# Substitutions in a nanobody designed against an antibiotic biosynthesis monooxygenase

The target was an antibiotic biosynthesis monooxygenase from Hyphomicrobiales.

Target sequence: MSEKEHEQTGPIFAAIRRGKVKPGTAEEFAARVKAGALPAMKKMDGFKAYFLVAGAEDTIIAVSLFTNKAVAETSTQTLMPWIKENLGPLLASPTEAIDGEVIVSDTA

Starting nanobody, numbered sequentially along the chain: QVQLVESGGGLVQAGGSLRLSCAASESISSIHGMGWFRQAPGPEREFVATIIMEEGDTYYRNSVKGRFTISRDNAKNTVYLQMNNMKPEDTAVYYCAALAFPSRPKDGLYNYWGQGTQVTVSS

Predicted complex (target, then binder):
Amino acid sequence: MSEKEHEQTGPIFAAIRRGKVKPGTAEEFAARVKAGALPAMKKMDGFKAYFLVAGAEDTIIAVSLFTNKAVAETSTQTLMPWIKENLGPLLASPTEAIDGEVIVSDTA
Amino acid sequence: QVQLVESGGGLVQAGGSLRLSCAASESISSIHGMGWFRQAPGPEREFVATIIMEEGDTYYRNSVKGRFTISRDNAKNTVYLQMNNMKPEDTAVYYCAALAFPSRPKDGLYNYWGQGTQVTVSS
């Protein structure tokens, strides 16, 4: 812990992707995220947190948190080719991007 | 570069058990995930199981949950697949796969693959 965590202050920014996976592929999707995408994101400056949420009817929601919007955009662009190649085949359709500033946060 | 060496395949009667092993070479600086895929006669390899090497989290194809168990020995960069209560539908060539870091974004998941080992379940 150090003063370095205050160097890039500003509203936390969320990059959110919502979509559906092909039936029966949610476990494989999660495995690919955990083994591939998440290690790569954790090495990016300004990565804060990641959540992969499984919903009803094969819904998948990925929430990535970054220190600011600029970092989120750079990180998303960097990962997009990998995501298309490695997660895309498990998706039933293109995902919807829902990005924005985090205006309320609290963790237990 | 990683070399994966699989062992443990063979013939088993329905209801029986087999244990597969896959050792990764020591030249890898890190391996994030290792897992098993299988290919029966047909168009595609299918996911069987993955283990995350640092955290130990496991993921399974639904049809093998409760019957197959993936485990790891991080000191040896080795994973095991214990296959119990085997069914004729489990007959396939089983491939070990490993994701070594850092990988380029375009290299795909499971950058390294073994040669495959045949598993045959007789009814």

All structures and effects on binding described here were predicted by computer, not measured.

## F101L

Phe101, in the nanobody's CDR3, rested against Lys43 of the target. With leucine in its place, the variant was expected to bind about as well as the starting design, which remained the baseline. Leu101 only grazed Lys43, suggesting that this contact contributed little.

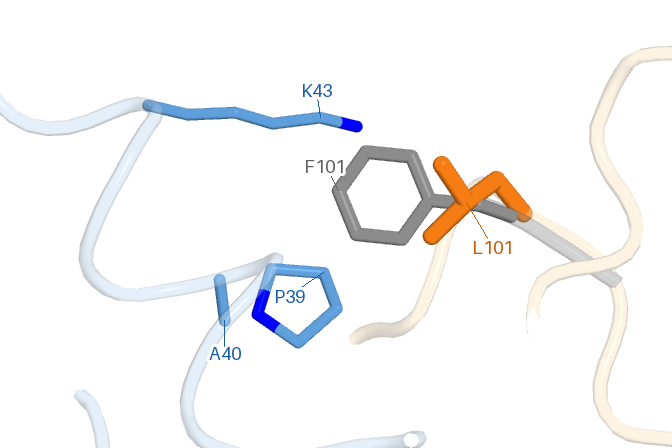
F101L near target Pro39, Ala40 and Lys43, with the old side chain in gray, the new one in orange and target residues in blue. Dashes in these pictures mark polar contacts in a single prediction; the text goes by what most predictions agree on, which may be fewer bonds.

## T50I

Thr50 in CDR2, which lay against target Ala31, was replaced by isoleucine. The calculation showed no real preference, and threonine was retained. Ile50 made only glancing contact with target Ala31 and Ala35, so its extra hydrophobic bulk apparently found little use.

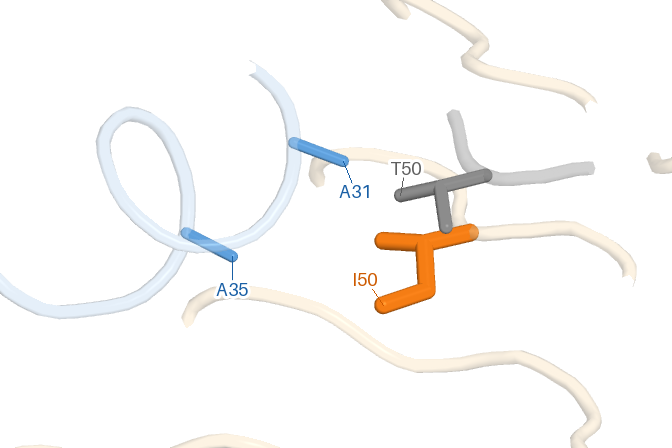
T50I beside target Ala31 and Ala35.

## G108V

Gly108 in CDR3 lightly brushed target Trp82 and Asn86. Valine here gave a far poorer predicted binder and was discarded. The variant could not be placed reliably on the target. A branched side chain may have crowded the site, or the loop may have needed a backbone conformation that glycine adopts more readily.

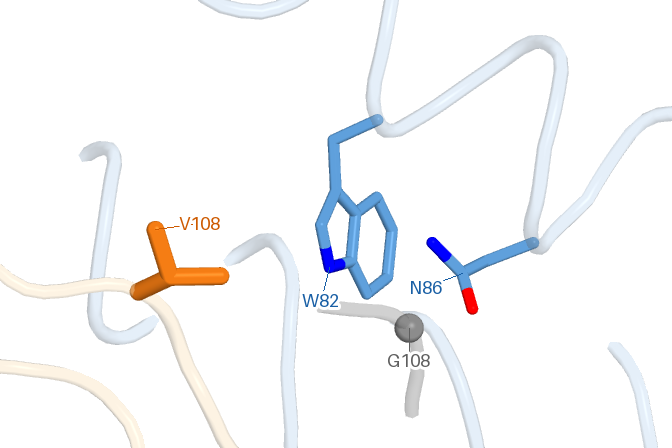
G108V laid onto the baseline pose, with target Trp82 and Asn86.

## Y59E

The CDR2 residue Tyr59 lay across Ala30, Ala31 and Lys34 of a target helix. Its replacement by glutamate was strongly disfavored by the calculation, and no dependable binding arrangement emerged. Although glutamate can pair with lysine, it probably could not replace a broad ring covering the alanine methyl groups.

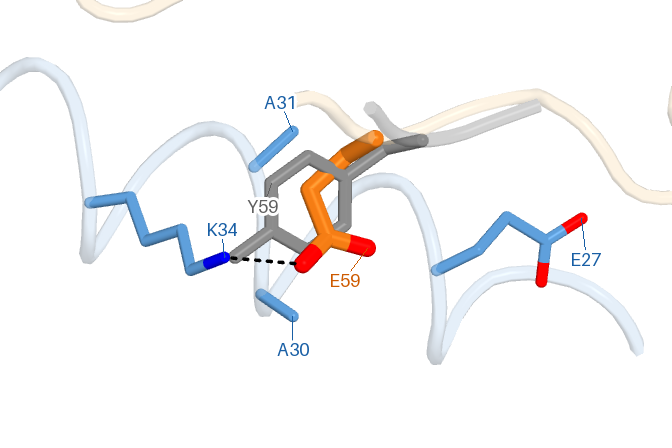
Y59E with target Glu27, Ala30, Ala31 and Lys34.

## L99S

Leu99 in CDR3, a nonpolar partner for target Ala35, was changed to serine. This variant was expected to be a much weaker binder, so leucine stayed. Its position on the target was uncertain, plausibly because the small, polar serine left a gap in the hydrophobic contact.

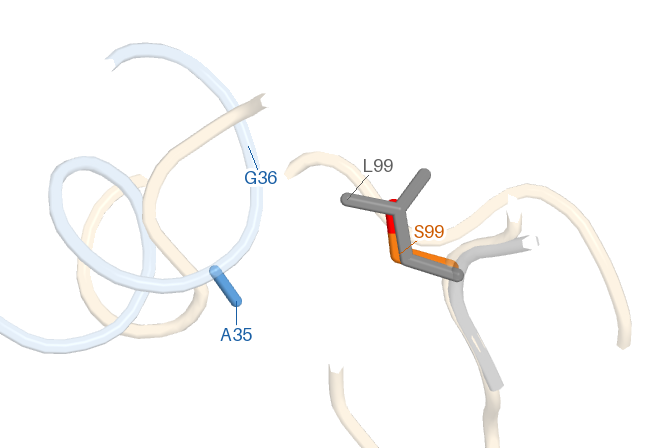
L99S superimposed on the baseline pose, near target Ala35 and Gly36.

## H32N

In CDR1, His32 touched target Ala35 and Pro39. Substituting asparagine produced a better predicted binder, which became the baseline. Asn32 gave up the proline contact but stayed against Ala35 and formed a hydrogen bond to its backbone. The compact amide seemed well suited to reaching a main-chain group that alanine's small side chain left accessible.

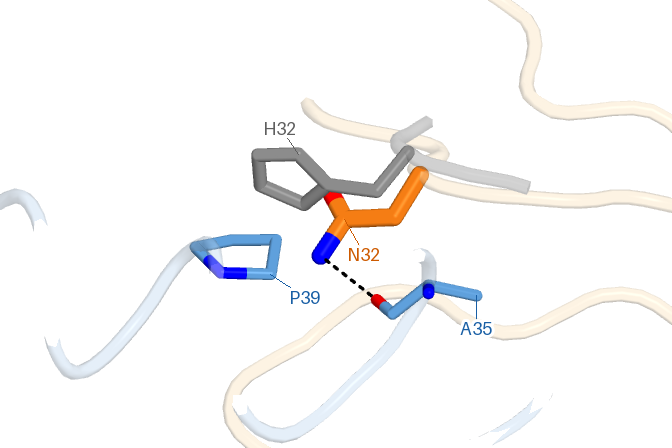
H32N next to target Ala35 and Pro39.

## Y110F

Tyr110 in CDR3 had no persistent contact with the target. Removing its hydroxyl group by substitution with phenylalanine was disfavored by the calculation, and the H32N baseline stood. Phe110 made no lasting contact either, so the interface offered no direct explanation.

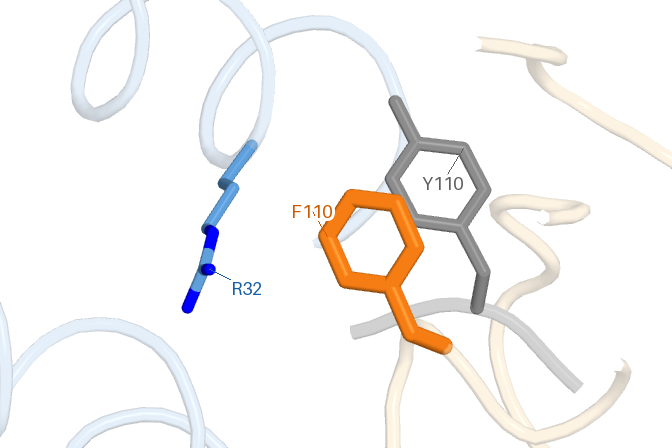
Y110F with target Arg32.

## F101Y

In the H32N baseline, the nanobody's Phe101 lay against target Gly36, Ala40 and Trp82. Tyrosine here was neither favored nor disfavored by the calculation and was not adopted. The new ring met target Pro39, Ala40 and Lys43 instead. As with leucine, the contacts changed without consequence, implying a fairly tolerant position.

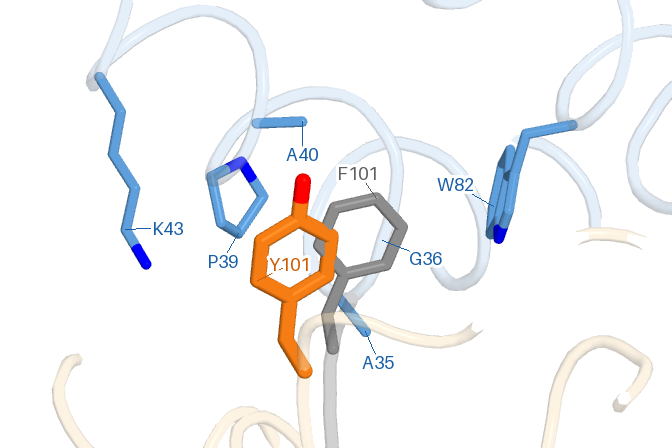
F101Y among target Ala35, Gly36, Pro39, Ala40, Lys43 and Trp82.

## Y59L

The nanobody's Tyr59, still covering target Ala30, Ala31 and Lys34, was exchanged for leucine. A far weaker binder was expected, and the substitution was dropped. No convincing complex was predicted. Hydrophobicity alone thus appeared insufficient, perhaps because leucine lacks the reach and flat face of an aromatic ring.

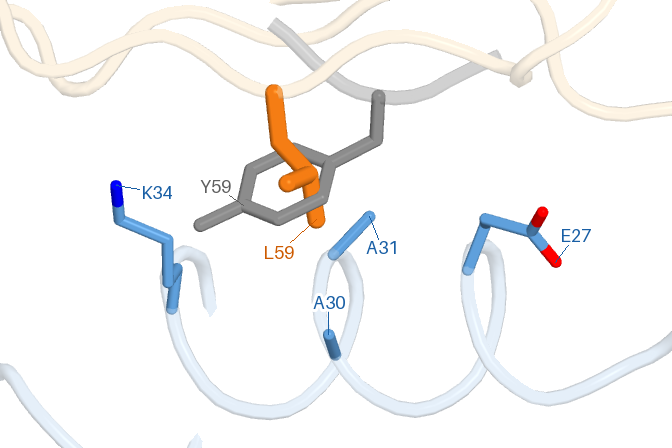
Y59L facing target Glu27, Ala30, Ala31 and Lys34.

## I52V

Ile52 in CDR2 sat against target Lys34 and Ala35. Shortening it to valine gave a poorer predicted binder, and isoleucine was kept. Val52 reached the same residues, but with one carbon fewer it probably filled the space between the proteins less completely.

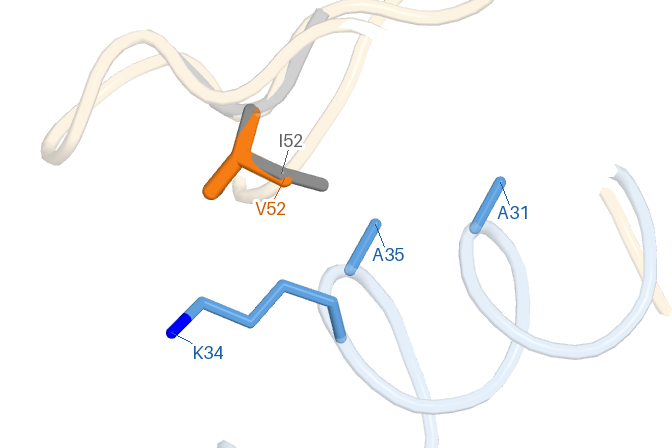
I52V with target Ala31, Lys34 and Ala35.

## E55D

Glu55 in CDR2 touched target Lys34 without forming a salt bridge. The calculation favored aspartate here, and H32N/E55D became the baseline. Asp55 did form a salt bridge with Lys34, which was already a partner of the nanobody's Asp57 in the starting design. Since the charge was unchanged, the likely advantage was geometric, with the shorter side chain holding its carboxylate nearer the lysine amino group.

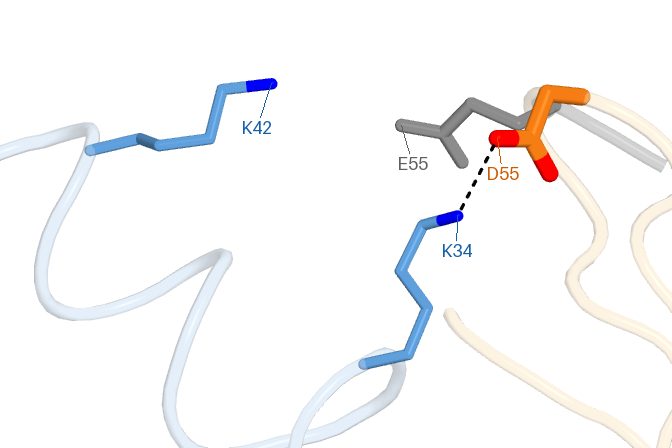
E55D near target Lys34 and Lys42.

## Y59R

Arginine was substituted for the nanobody's Tyr59, over target Ala30, Ala31 and Lys34. The result was a much poorer predicted binder, and the baseline was unchanged. The variant had no well-defined placement. Repulsion from Lys34 may have contributed, but loss of the aromatic ring was the feature shared with the glutamate and leucine variants.

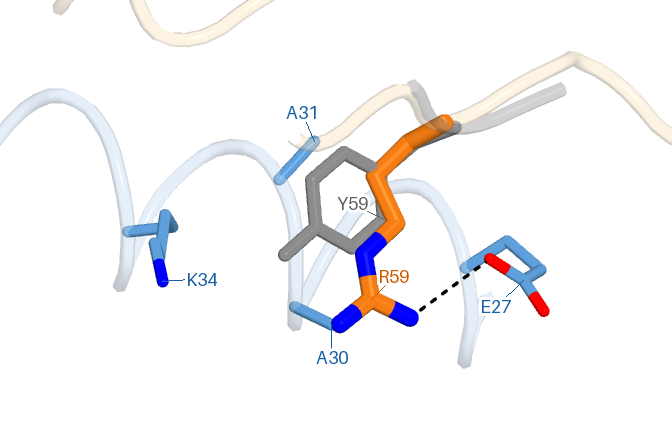
Y59R alongside target Glu27, Ala30, Ala31 and Lys34.

## L109F

Leu109 in CDR3 contacted target Arg32, Trp82 and Asn86, and its backbone formed a hydrogen bond with Asn86. With phenylalanine here, the nanobody was expected to be a stronger binder, making H32N/E55D/L109F the baseline.

Phe109 still touched those residues and extended to target Ala35 and Gly36, although the backbone hydrogen bond was no longer seen. Elsewhere, the nanobody's Lys106 gained a hydrogen bond to target Asn86, and its Tyr59 came against target Glu27. The larger ring probably made better use of the room left by the small alanine and glycine, and the added contacts elsewhere may also have helped.

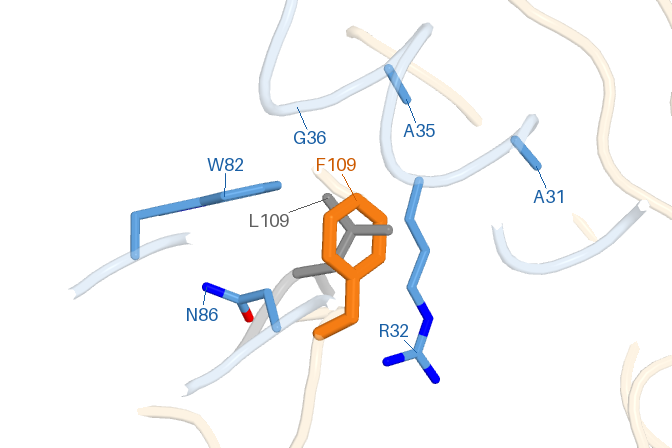
L109F among target Ala31, Arg32, Ala35, Gly36, Trp82 and Asn86.

## Y110F in the H32N/E55D/L109F background

The nanobody's Tyr110, still without a regular target partner, was changed to phenylalanine in the new baseline. This gave a poorer predicted binder and was not kept. Phe110 remained out of contact, while nanobody Asn32 lost its close fit against target Ala35 and nanobody Lys106 lost its hydrogen bond to target Asn86. The tyrosine hydroxyl may therefore have acted indirectly, by supporting the binding loops.

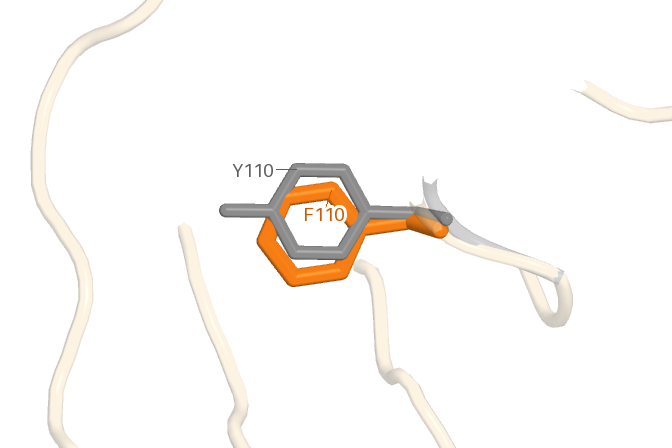
Y110F, with no target residue close enough to be drawn.

## N32H

The nanobody's Asn32, nestled against target Ala35 and hydrogen bonded to its backbone, was returned to histidine. The reversion was disfavored by the calculation, so asparagine stayed. His32 touched only target Pro39. The nanobody's Phe109 also lost contact with Ala35, and its Lys106 no longer bonded to target Asn86. Asparagine had now been preferred in two backgrounds, supporting the inference that its backbone hydrogen bond mattered.

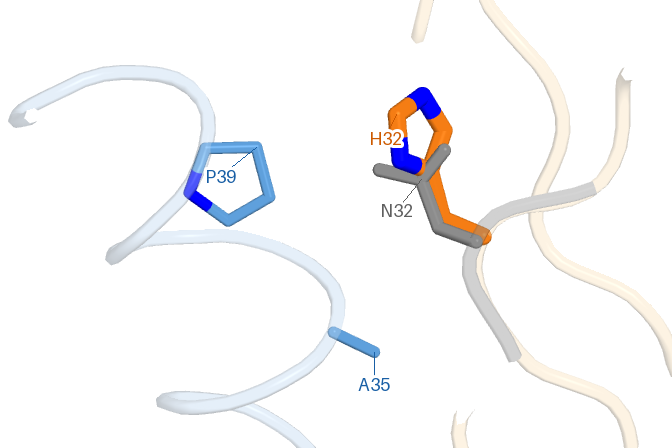
N32H beside target Ala35 and Pro39.

## Y59F

Tyr59 of the nanobody, now spanning target Glu27, Ala30, Ala31 and Lys34, was replaced by phenylalanine. The variant was a comparable predicted binder, and the baseline kept tyrosine. Phe59 covered the same residues. Nanobody Asp57 settled more closely against Lys34, while the hydrogen bond from nanobody Lys106 to target Asn86 disappeared. The ring, rather than the hydroxyl, appeared to be what position 59 needed.

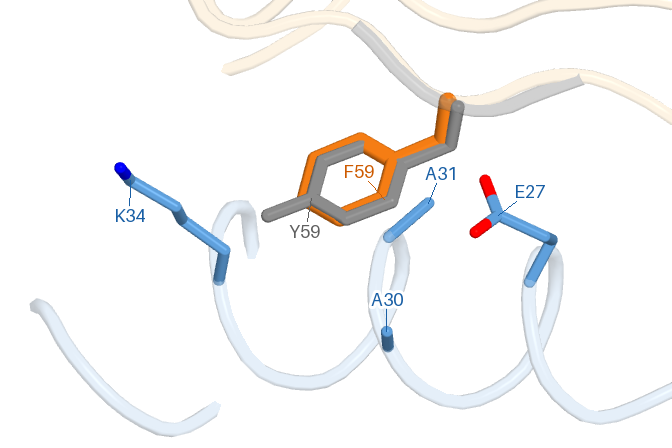
Y59F with target Glu27, Ala30, Ala31 and Lys34.

## T58Y

Thr58 in CDR2 only skimmed target Glu27. Tyrosine here was expected to make a weaker binder and was set aside. Tyr58 found no stable target partner. Nanobody Asn32 fitted less closely against target Ala35, and the bond between nanobody Lys106 and target Asn86 was lost. The contacts did not reveal how the added bulk produced these distant changes.

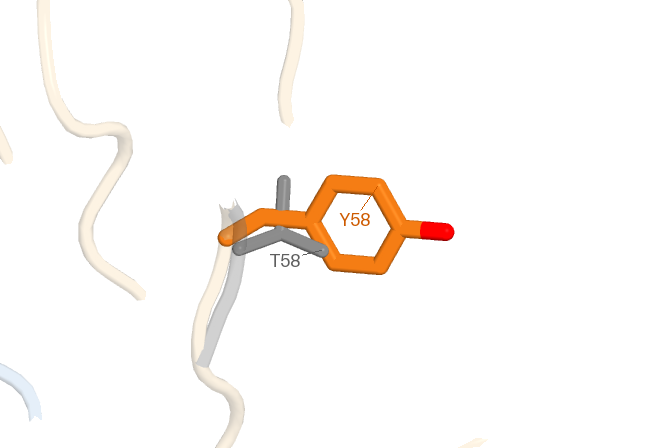
T58Y, with no target residue near enough to be shown.

## Y59D

Aspartate was placed at nanobody position 59, where tyrosine covered target Glu27, Ala30, Ala31 and Lys34. The calculation heavily disfavored this variant, and it was not carried forward.

Asp59 touched Ala31 and formed a salt bridge with Lys34, but the nanobody shifted on the target. Its Asp55 lost the salt bridge to Lys34, its Tyr60 lost a backbone hydrogen bond to Glu27, and its Asn32 no longer fitted closely against target Ala35. A new ion pair apparently could not compensate for a ring that helped set the whole orientation.

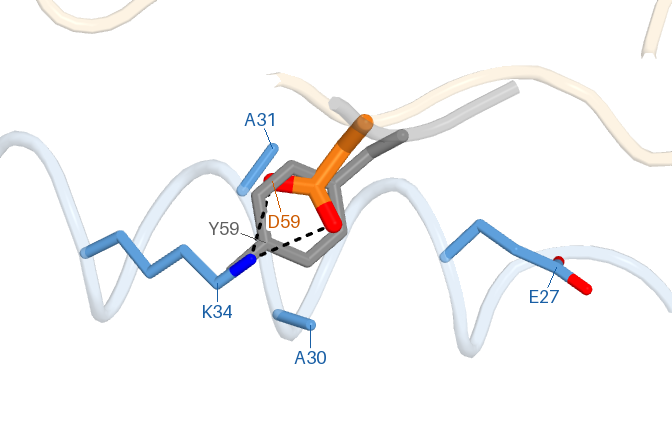
Y59D near target Glu27, Ala30, Ala31 and Lys34.

## I52Q

The nanobody's Ile52, in contact with target Lys34 and Ala35, was changed to glutamine. This was a far poorer predicted binder, leaving the baseline intact. No trustworthy bound structure was obtained. Together with the valine result, this suggested that the site needed both sufficient bulk and nonpolar character to meet the alanine and the hydrocarbon stem of the lysine.

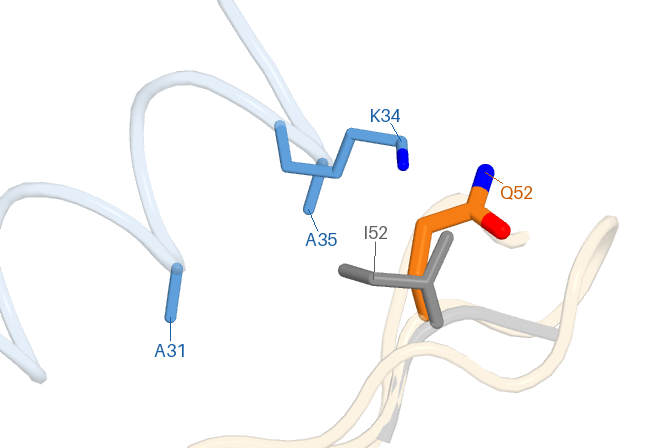
I52Q overlaid on the baseline pose, with target Ala31, Lys34 and Ala35.

## H32N/E55D/L109F

The best design overall combined H32N, E55D and L109F. It was expected to be a far stronger binder than the starting nanobody, and its interface was predicted with confidence.

Final sequence: QVQLVESGGGLVQAGGSLRLSCAASESISSINGMGWFRQAPGPEREFVATIIMEDGDTYYRNSVKGRFTISRDNAKNTVYLQMNNMKPEDTAVYYCAALAFPSRPKDGFYNYWGQGTQVTVSS

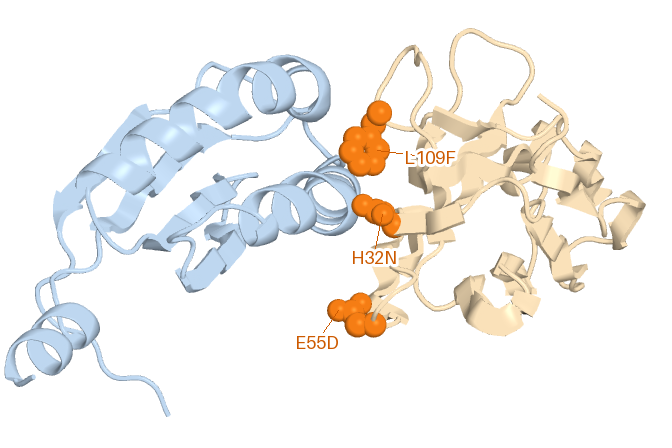
The whole final complex, with the target in pale blue, the nanobody in pale orange and side chains that differ from the start as orange spheres.

## What the predictions favored against this target

The interface centered on the target's helical surface from Glu27 to Gly36, together with Trp82 and Asn86. Over this alanine-rich surface, the predictions favored well-fitted hydrophobic side chains on the nanobody: an aromatic ring at 59, either tyrosine or phenylalanine; isoleucine at 52; leucine at 99; and phenylalanine at 109, reaching from target Ala35 and Gly36 to Trp82.

Among polar residues, they favored asparagine at nanobody position 32 for the backbone of target Ala35, and aspartate at 55, joining Asp57 at target Lys34. The final nanobody also engaged target Glu27 through framework residues Phe47, Tyr60 and Lys65, and target Asn86 through Lys106, although these nanobody positions were never varied. Positions 50 and 101 tolerated the substitutions tried without benefiting from them.

The predictions most strongly disfavored nonaromatic residues at nanobody position 59, polar replacements at 52 and 99, and valine in place of Gly108. They also went against valine at 52, histidine at 32, tyrosine at 58 and removal of the Tyr110 hydroxyl, the last two showing that residues with little or no target contact could still affect predicted binding.